# Reading a minibinder interface on a DUF488 protein

The target is a DUF488 domain-containing protein from Desulfobacterales, possibly a single domain of it: MLYSIGYQNLKNIETLQDILKEKGIKILLDIRSRPYGRKSSFNKKILETSLPTAGIDYNWAGKTLGGFSEIQEEDIKKLAVWQKGRIACLMCMETDPDRCHRKNEIARRLKKYGVSVNHIEHA

The starting design is an 88-residue minibinder: SKRKFRRIRRRLIDAAREEIERNRDDPEVVRELRSMLEAFERSEDSDALLDAMEAILNALESGNSREPRLRPIIMLMMELFEELLAAQ

The two are predicted to dock like this:
């Protein structure tokens, strides 16, 4: 099962954790090409240490599934297989999934493998 | 260091100018590249240049920009951002 989320309008990591726990999500898959920045509370280094304390695994996949990556069909197929038996969430920055590759590229291409993505919408 | 800042800024400016020339047949791509060039030229120190690069890269990734003509300067910015950030 796949969800997706954008962090831009979330107040802090605790808010992200609460949303993920409410949905029963066990794995956050970070699909940002750039999982770091000067002022981001959602940097990879922070998420790596913070999410496991809430029982959530963090993995970065921005080299293969990133917004600036040339996303290979083989990697879409691998994701479609990998998500079976898991409750995982794709994450990037943009709040609106219509403005993010998580919907426009990844979710769109997953449809041929019978996988749909539940895009978590929040304020 | 000021020396690393000046070298990185120069490389970004030169790359933007080269890409503008290479893509002069595409007004939308040229407009985007000119906006980048102006931001690099206005950047007077490492902090300003890092802020400019980060804002540009976030806007491009948020807009779901997969424009192949912008890819060379995007890849360069990602490389030079890391280099400049590590030097601070």
């Amino acid at each position: 099962m796949l969800y997706s989320i954008g962090y831009q309008n979330l107040k802090n990591i605790e808010t992200l954790q609460d949303i993920l726990k409410e949905k029963g999500i066990k794995i956050l898959l970070d699909i940002r090409s750039r999982p770091y920045g000067r002022k981001s509370s959602f940097n990879k280094k922070i998420l790596e240490t913070s999410l496991p304390t809430a029982g959530i695994d963090y993995n970065w996949a921005g080299k293969t599934l990133g917004g600036f990556s040339e996303i290979q069909e083989e990697d879409i197929k691998k994701l479609a297989v990998w998500q079976k038996g898991r409750i995982a969430c794709l994450m990037c920055m943009e709040t609106d999934p219509d403005r993010c590759h998580r919907k426009n590229e990844i979710a769109r291409r997953l449809k041929k493998y019978g996988v749909s993505v539940n895009h978590i919408e929040h304020a | 260091s000021k020396r690393k800042f000046r070298r990185i800024r120069r490389r970004l400016i030169d790359a933007a100018r080269e890409e503008i020339e290479r893509n002069r047949d595409d007004p939308e791509v040229v407009r985007e590249l000119r906006s980048m060039l102006e931001a690099f030229e206005r950047s007077e120190d490492s902090d300003a240049l890092l802020d400019a690069m980060e804002a540009i890269l976030n806007a491009l990734e948020s807009g779901n920009s997969r424009e192949p003509r912008l890819r060379p300067i995007i890849m360069l910015m990602m490389e030079l951002f890391e280099e400049l950030l590590a030097a601070q």

The site is mostly target loops, around Arg34 to Arg38, Gly67 to Glu70, and Met93 and Glu94. The binder meets it with helices 3 and 4 and the loop between them. All structures and outcomes here are computed, and none has been checked by experiment.

Each variant is compared with the parent sequence, the best design so far. Residues belong to the binder unless assigned to the target.

## Variant 1

Q: Is I74F, F81Y, E82W a predicted upgrade or downgrade?

A: A large downgrade, with no reliable pose. In the parent's helix 4, Ile74 rests against target Phe68, Glu82 hydrogen-bonds to target Tyr36, and Phe81 grazes the site. Three bulkier side chains may crowd this face.

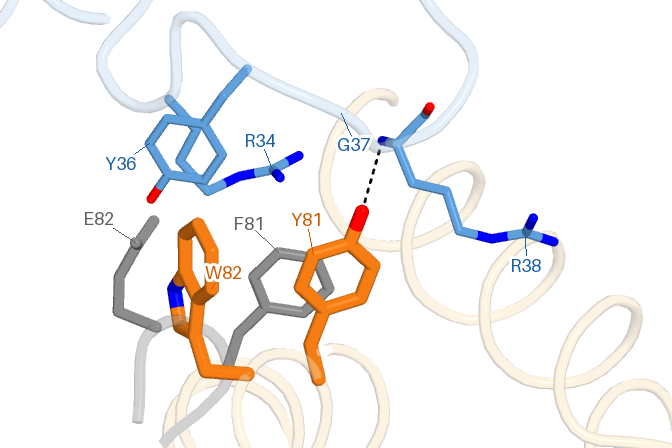
F81Y and E82W near target Arg34, Tyr36 and Arg38, with old side chains gray, new ones orange and the target blue. Only one of the repeated predictions is pictured each time, with dashes for its possible hydrogen bonds; the discussion ignores those that don't recur across predictions.

## Variant 2

Q: What is the computed binding outcome of N64G, R66H?

A: Essentially unchanged. Loop position 64 is peripheral before and after. His66 keeps a hydrogen bond to the target's Ser69 backbone but drops Arg66's bond to its Gly67. Gains and losses elsewhere may cancel.

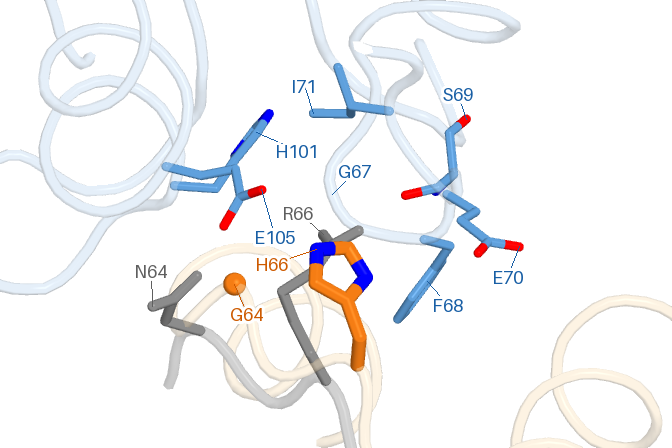
R66H and N64G near target Gly67, Ser69 and His101.

## Variant 3

Q: Does predicted binding get worse or better with L50E, L60N?

A: Much worse, and no convincing pose emerges. These helix 3 leucines lie against target Arg38 and Phe68 respectively. Polar replacements probably sacrifice nonpolar cover, even though glutamate complements arginine's charge.

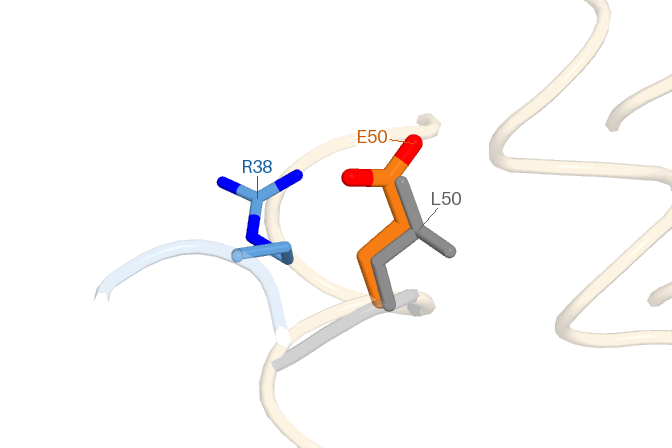
L50E beside target Arg38, overlaid on the parent's pose.

## Variant 4

Q: A colleague expects E54D, I74R to bind more poorly. Do the predictions agree?

A: No, they favor it. Glu54 in helix 3 hardly reaches the target, whereas Asp54 forms a salt bridge with target Arg34 and hydrogen-bonds to the target's Arg38 backbone. The shorter acid seems better placed, though it is not tested alone. Arg74 lies against target Phe68, as isoleucine did. Both changes carry forward.

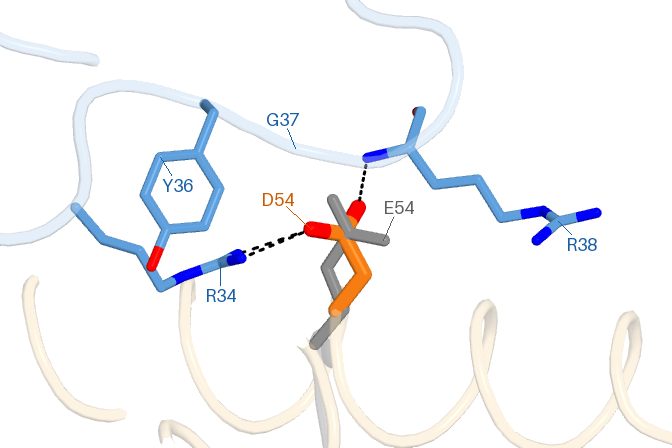
E54D among target Arg34, Gly37 and Arg38.

## Variant 5

Q: In the model, is N58L, Q88W an upgrade or a downgrade?

A: A downgrade. Leu58 in helix 3 still touches target Met93 but cannot make asparagine's hydrogen bond to target Arg34, a plausible cost. Asp54 also loses packing. Terminal position 88 stays marginal.

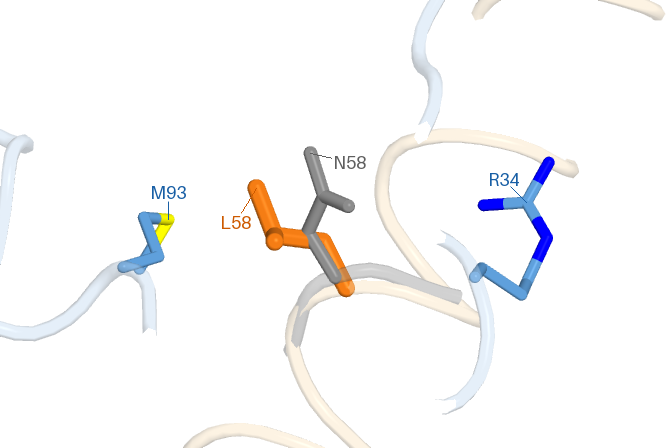
N58L near target Arg34 and Met93.

## Variant 6

Q: How would you characterise predicted binding for D51P, E61K?

A: Severely impaired, without a dependable pose. Asp51 pairs with target Arg38, and Glu61 hydrogen-bonds to the backbone of target Ser33 and Gly67. Proline removes the salt bridge and may distort helix 3, while lysine cannot accept those hydrogen bonds.

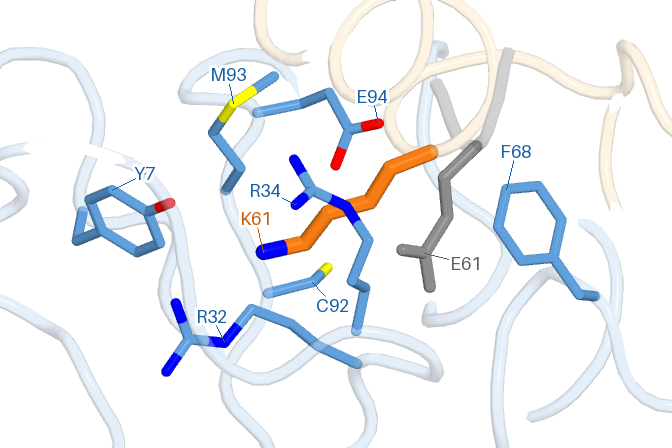
E61K near target Arg32, Arg34 and Phe68, overlaid on the parent's pose.

## Variant 7

Q: Is binding expected to get worse or better with D54Y, E61Y, R74M?

A: Far worse; the model finds no trustworthy placement. Tyrosines replace the acids that engage target Arg34 and the target backbone, probably fitting neither spot. Met74 also alters the side chain against target Phe68.

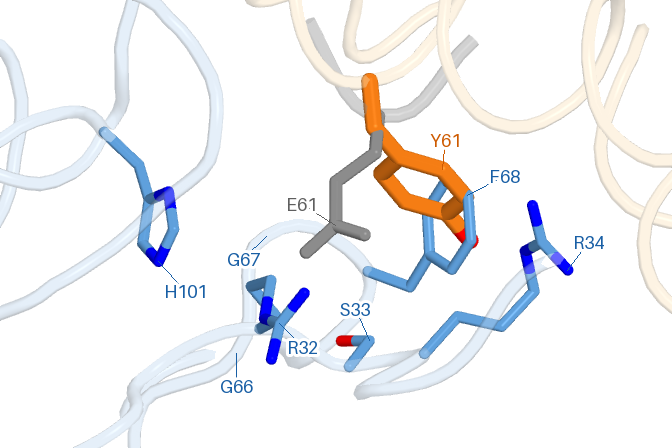
E61Y near target Ser33, Gly67 and Phe68, overlaid on the parent's pose.

## Variant 8

Q: Is my colleague right that D54E, N58E, E61S weakens predicted binding?

A: Yes, greatly, and the pose becomes uncertain. Positions 54 and 58 both bond to target Arg34 in the parent. Extra length may misplace them, and Ser61 is probably too short to reach glutamate's backbone partners.

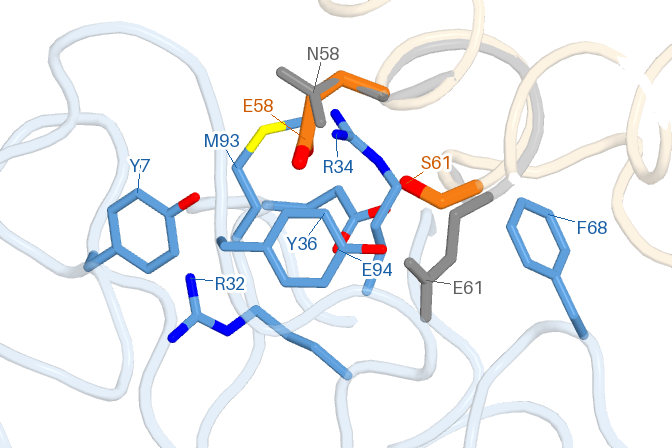
E61S and N58E near target Arg32, Arg34 and Met93, overlaid on the parent's pose.

## Variant 9

Q: Is E61W, S62E, S65Y a computed upgrade or downgrade?

A: A steep downgrade, with no credible pose. Tryptophan removes Glu61's carboxylate. Ser62 hydrogen-bonds to target Glu94, which an acid might repel, and Tyr65 adds bulk where serine brushes target Gly67.

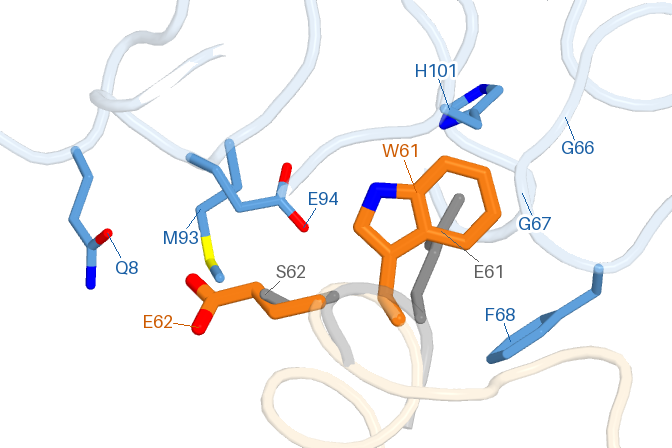
E61W and S62E near target Gly67, Glu94 and His101, overlaid on the parent's pose.

## Variant 10

Q: What binding outcome is predicted for L50N, M78Q?

A: Strongly impaired binding. Asn50 still touches target Arg38, while helix 4 position 78 shifts from target Phe68 to target Arg34. Ser62's hydrogen bonds to target Glu94 vanish as other contacts form. Polar amides may be poor substitutes for nonpolar packing.

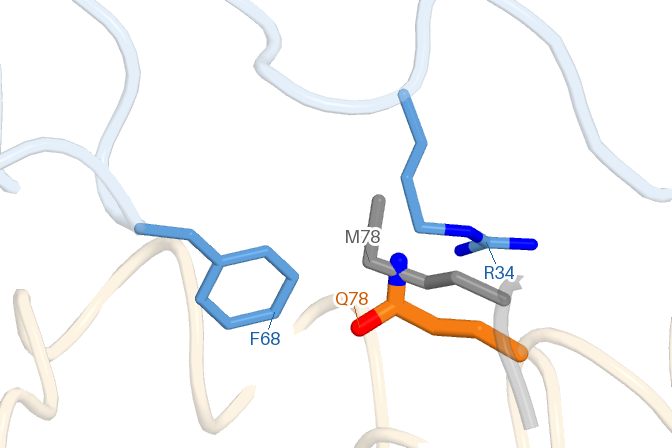
M78Q near target Arg34 and Phe68.

## Variant 11

Q: Does L50F, D54G, R74Y make modelled binding worse or better?

A: Much worse, leaving the pose unresolved. Glycine removes Asp54's salt bridge to target Arg34 and may loosen helix 3. Rings also replace the side chains against target Arg38 and Phe68, so the cause is unclear.

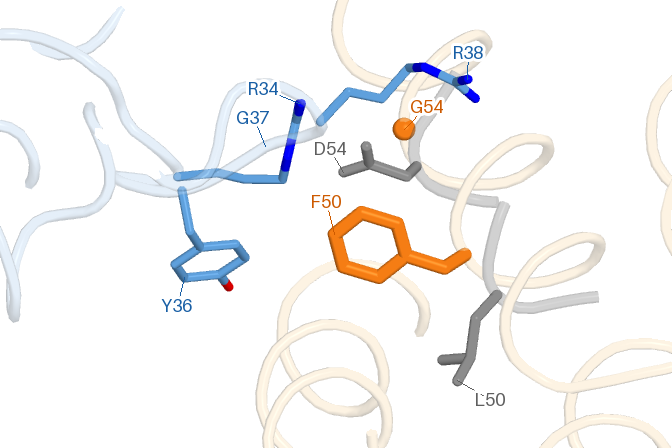
D54G and L50F near target Arg34 and Arg38.

## Variant 12

Q: My colleague thinks S62G, R66H binds more poorly. Is that the prediction?

A: No, it is predicted to bind more strongly. Gly62 gives up serine's bonds to target Glu94 for a backbone-to-backbone hydrogen bond with target His101. His66 trades backbone bonds for packing on target Ser69 and Glu70, while Asn64 now bonds to the backbone of target Gly67 and Ser69. Glycine may let the end of helix 3 settle closer. Both changes carry forward.

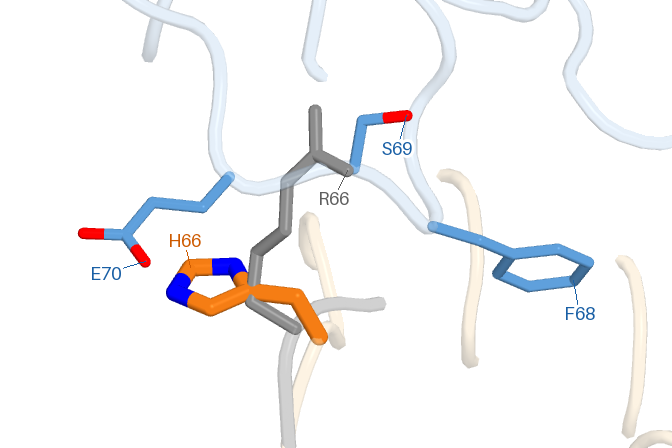
R66H beside target Ser69 and Glu70, with the old binder overlaid on the new pose.

## Variant 13

Q: Is G62S, E82Q a modelled upgrade or downgrade?

A: A downgrade. Ser62 returns to target Glu94, and the backbone bond to target His101 disappears, which supports the case for glycine. However, Gln82 also loses glutamate's hydrogen bond to target Tyr36, keeping only the packing.

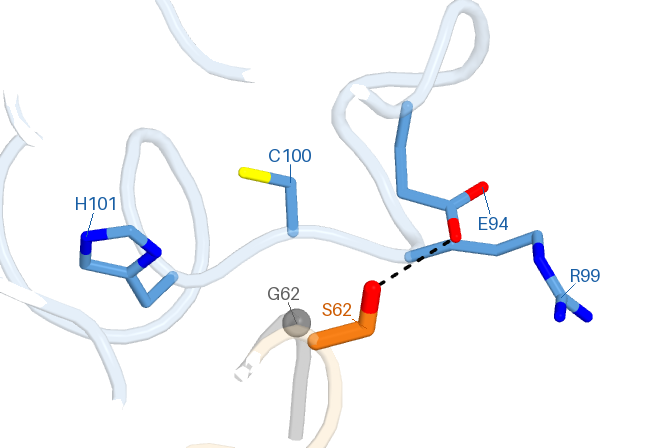
G62S near target Glu94 and His101.

## Variant 14

Q: How does L57Q, E61T, H66I fare in predicted binding?

A: It is heavily impaired, with no settled pose. Gln57 makes a helix 3 contact with target Arg34 polar, and Ile66 replaces the ring against target Ser69 and Glu70. Thr61 probably lacks the reach for glutamate's backbone bonds.

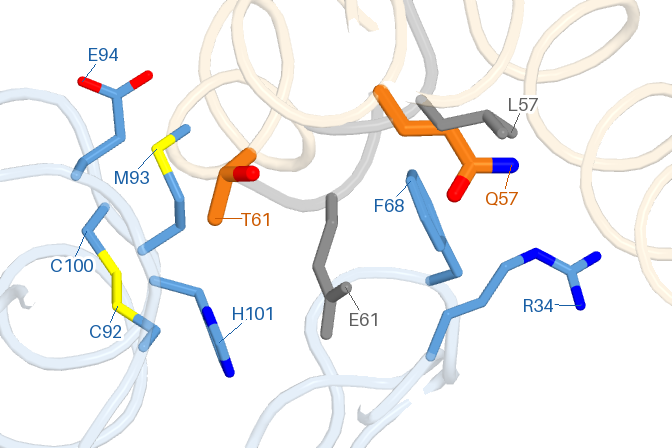
E61T and L57Q near target Arg34, Phe68 and Met93.

## Variant 15

Q: Should we expect worse or better binding from E61H, L85A?

A: Far worse, most likely; no pose is well supported. Leu85 in helix 4 only skims target Arg38, so suspicion falls on His61, whose ring is unlikely to reproduce glutamate's bonds to target Ser33 and Gly67.

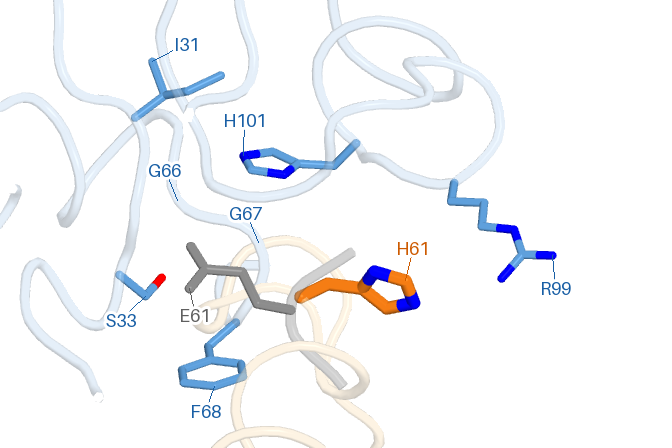
E61H near target Ser33, Gly67 and His101, overlaid on the parent's pose.

## Variant 16

Q: Is G62Y, F81D predicted to bind more poorly, as my colleague thinks?

A: Yes, by a wide margin. Tyr62 keeps the bond to target His101 and adds packing around target Met93. Asp81 gains a salt bridge to target Arg34 but abandons phenylalanine's packing along target Tyr36 to Arg38. Asp54 and Glu82 lose hydrogen bonds too. The new contacts apparently cannot compensate.

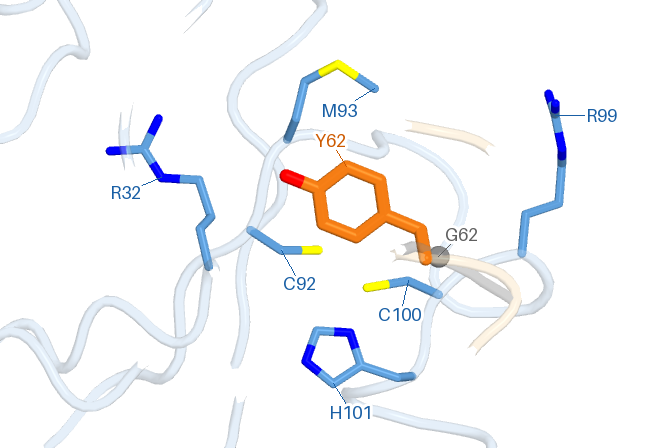
G62Y near target Met93, Cys100 and His101.

## Variant 17

Q: Is E44R, E82Q, L85E an upgrade or a downgrade in the predictions?

A: An upgrade, though the contacts explain little. Loop position 44 makes no lasting target contact either way. Gln82 packs against target Tyr36 without glutamate's hydrogen bond, while Met78's backbone gains one to that tyrosine. Glu85 only grazes target Arg38 but may suit its charge. All three changes carry forward.

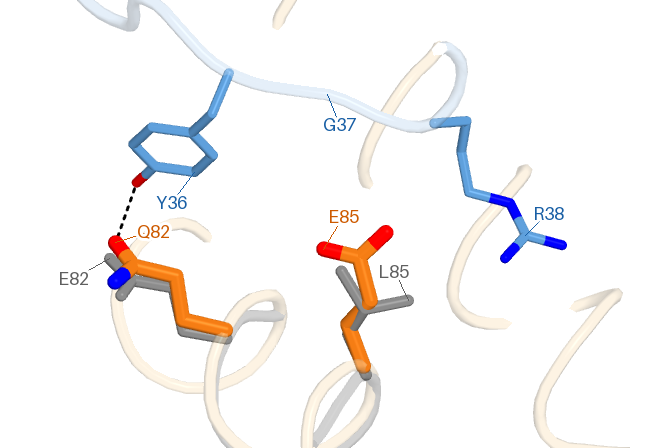
E82Q and L85E near target Tyr36 and Arg38.

## Variant 18

Q: How would you describe computed binding for R74F, F81S?

A: Greatly impaired. Phe74 preserves contact with target Phe68, but Ser81 loses hold of target Tyr36 to Arg38. Asp54, Glu61 and Ser65 each lose a hydrogen bond, despite a new salt bridge from Glu85. Removing the Phe81 ring seems the likelier cause.

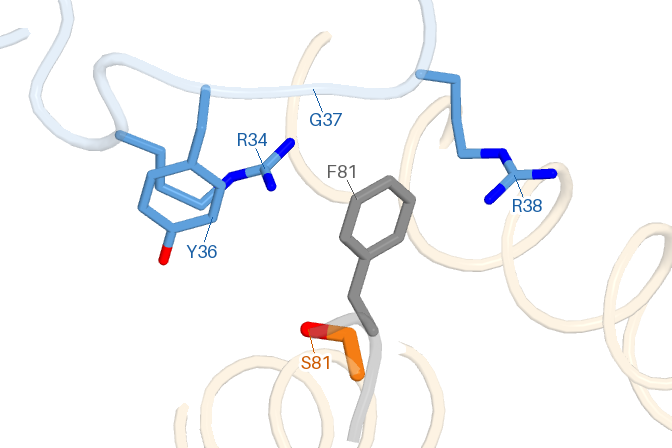
F81S near target Tyr36, Gly37 and Arg38.

## Variant 19

Q: Does L50A, N64S make predicted binding worse or better?

A: Worse. Ala50 still touches target Arg38, with less surface to offer. Ser64 loses asparagine's bonds to the backbone of target Gly67 and Ser69, and Gly62's bond to target His101 goes too. Position 64 seems to matter more than in variant 2, where it was barely engaged.

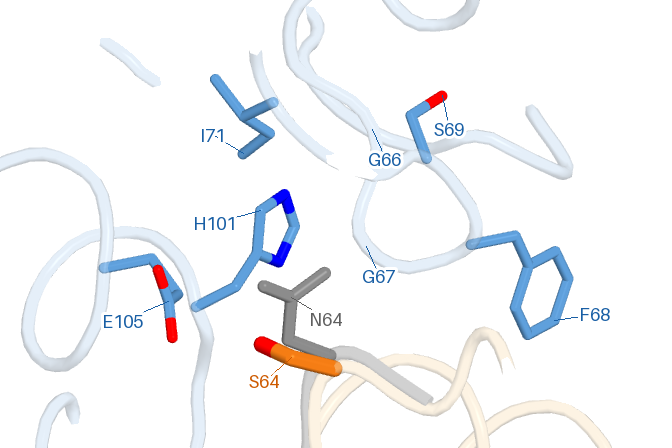
N64S near target Gly67, Ser69 and Glu105.

## The resulting design

Variant 17 is the best overall, with a confidently modelled interface and predicted binding far better than the start. It carries E44R, E54D, S62G, R66H, I74R, E82Q and L85E.

Its sequence is: SKRKFRRIRRRLIDAAREEIERNRDDPEVVRELRSMLEAFERSRDSDALLDAMDAILNALEGGNSHEPRLRPIRMLMMELFQELEAAQ

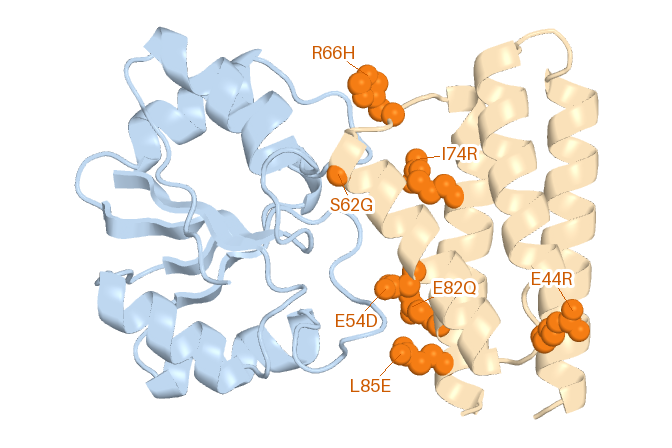
The final complex, with the target pale blue, the binder pale orange and changed side chains as orange spheres.

## What the target wants

The predictions favor acids facing the target's arginines: Asp47 and Asp51 for target Arg38, and a short Asp54, supported by Asn58, for target Arg34. They also favor Glu61 against the target backbone around Ser33 and Gly67. Every variant replacing it loses a reliable pose, although each includes other changes.

Around these polar contacts, the models prefer nonpolar packing from Leu50, Leu57, Met78 and Phe81 against target Arg34, Tyr36, Arg38 and Phe68. Arg74 also covers target Phe68, and Gln82 suffices beside target Tyr36. At the end of helix 3 and in the loop, they favor a small Gly62 near target His101, Asn64 for backbone hydrogen bonds, and His66 against target Ser69 and Glu70.

The predictions argue against replacing Glu61 or Asp54, making the packing residues small or polar, and crowding the interface with several new rings. An extra salt bridge is not expected to make up for lost packing.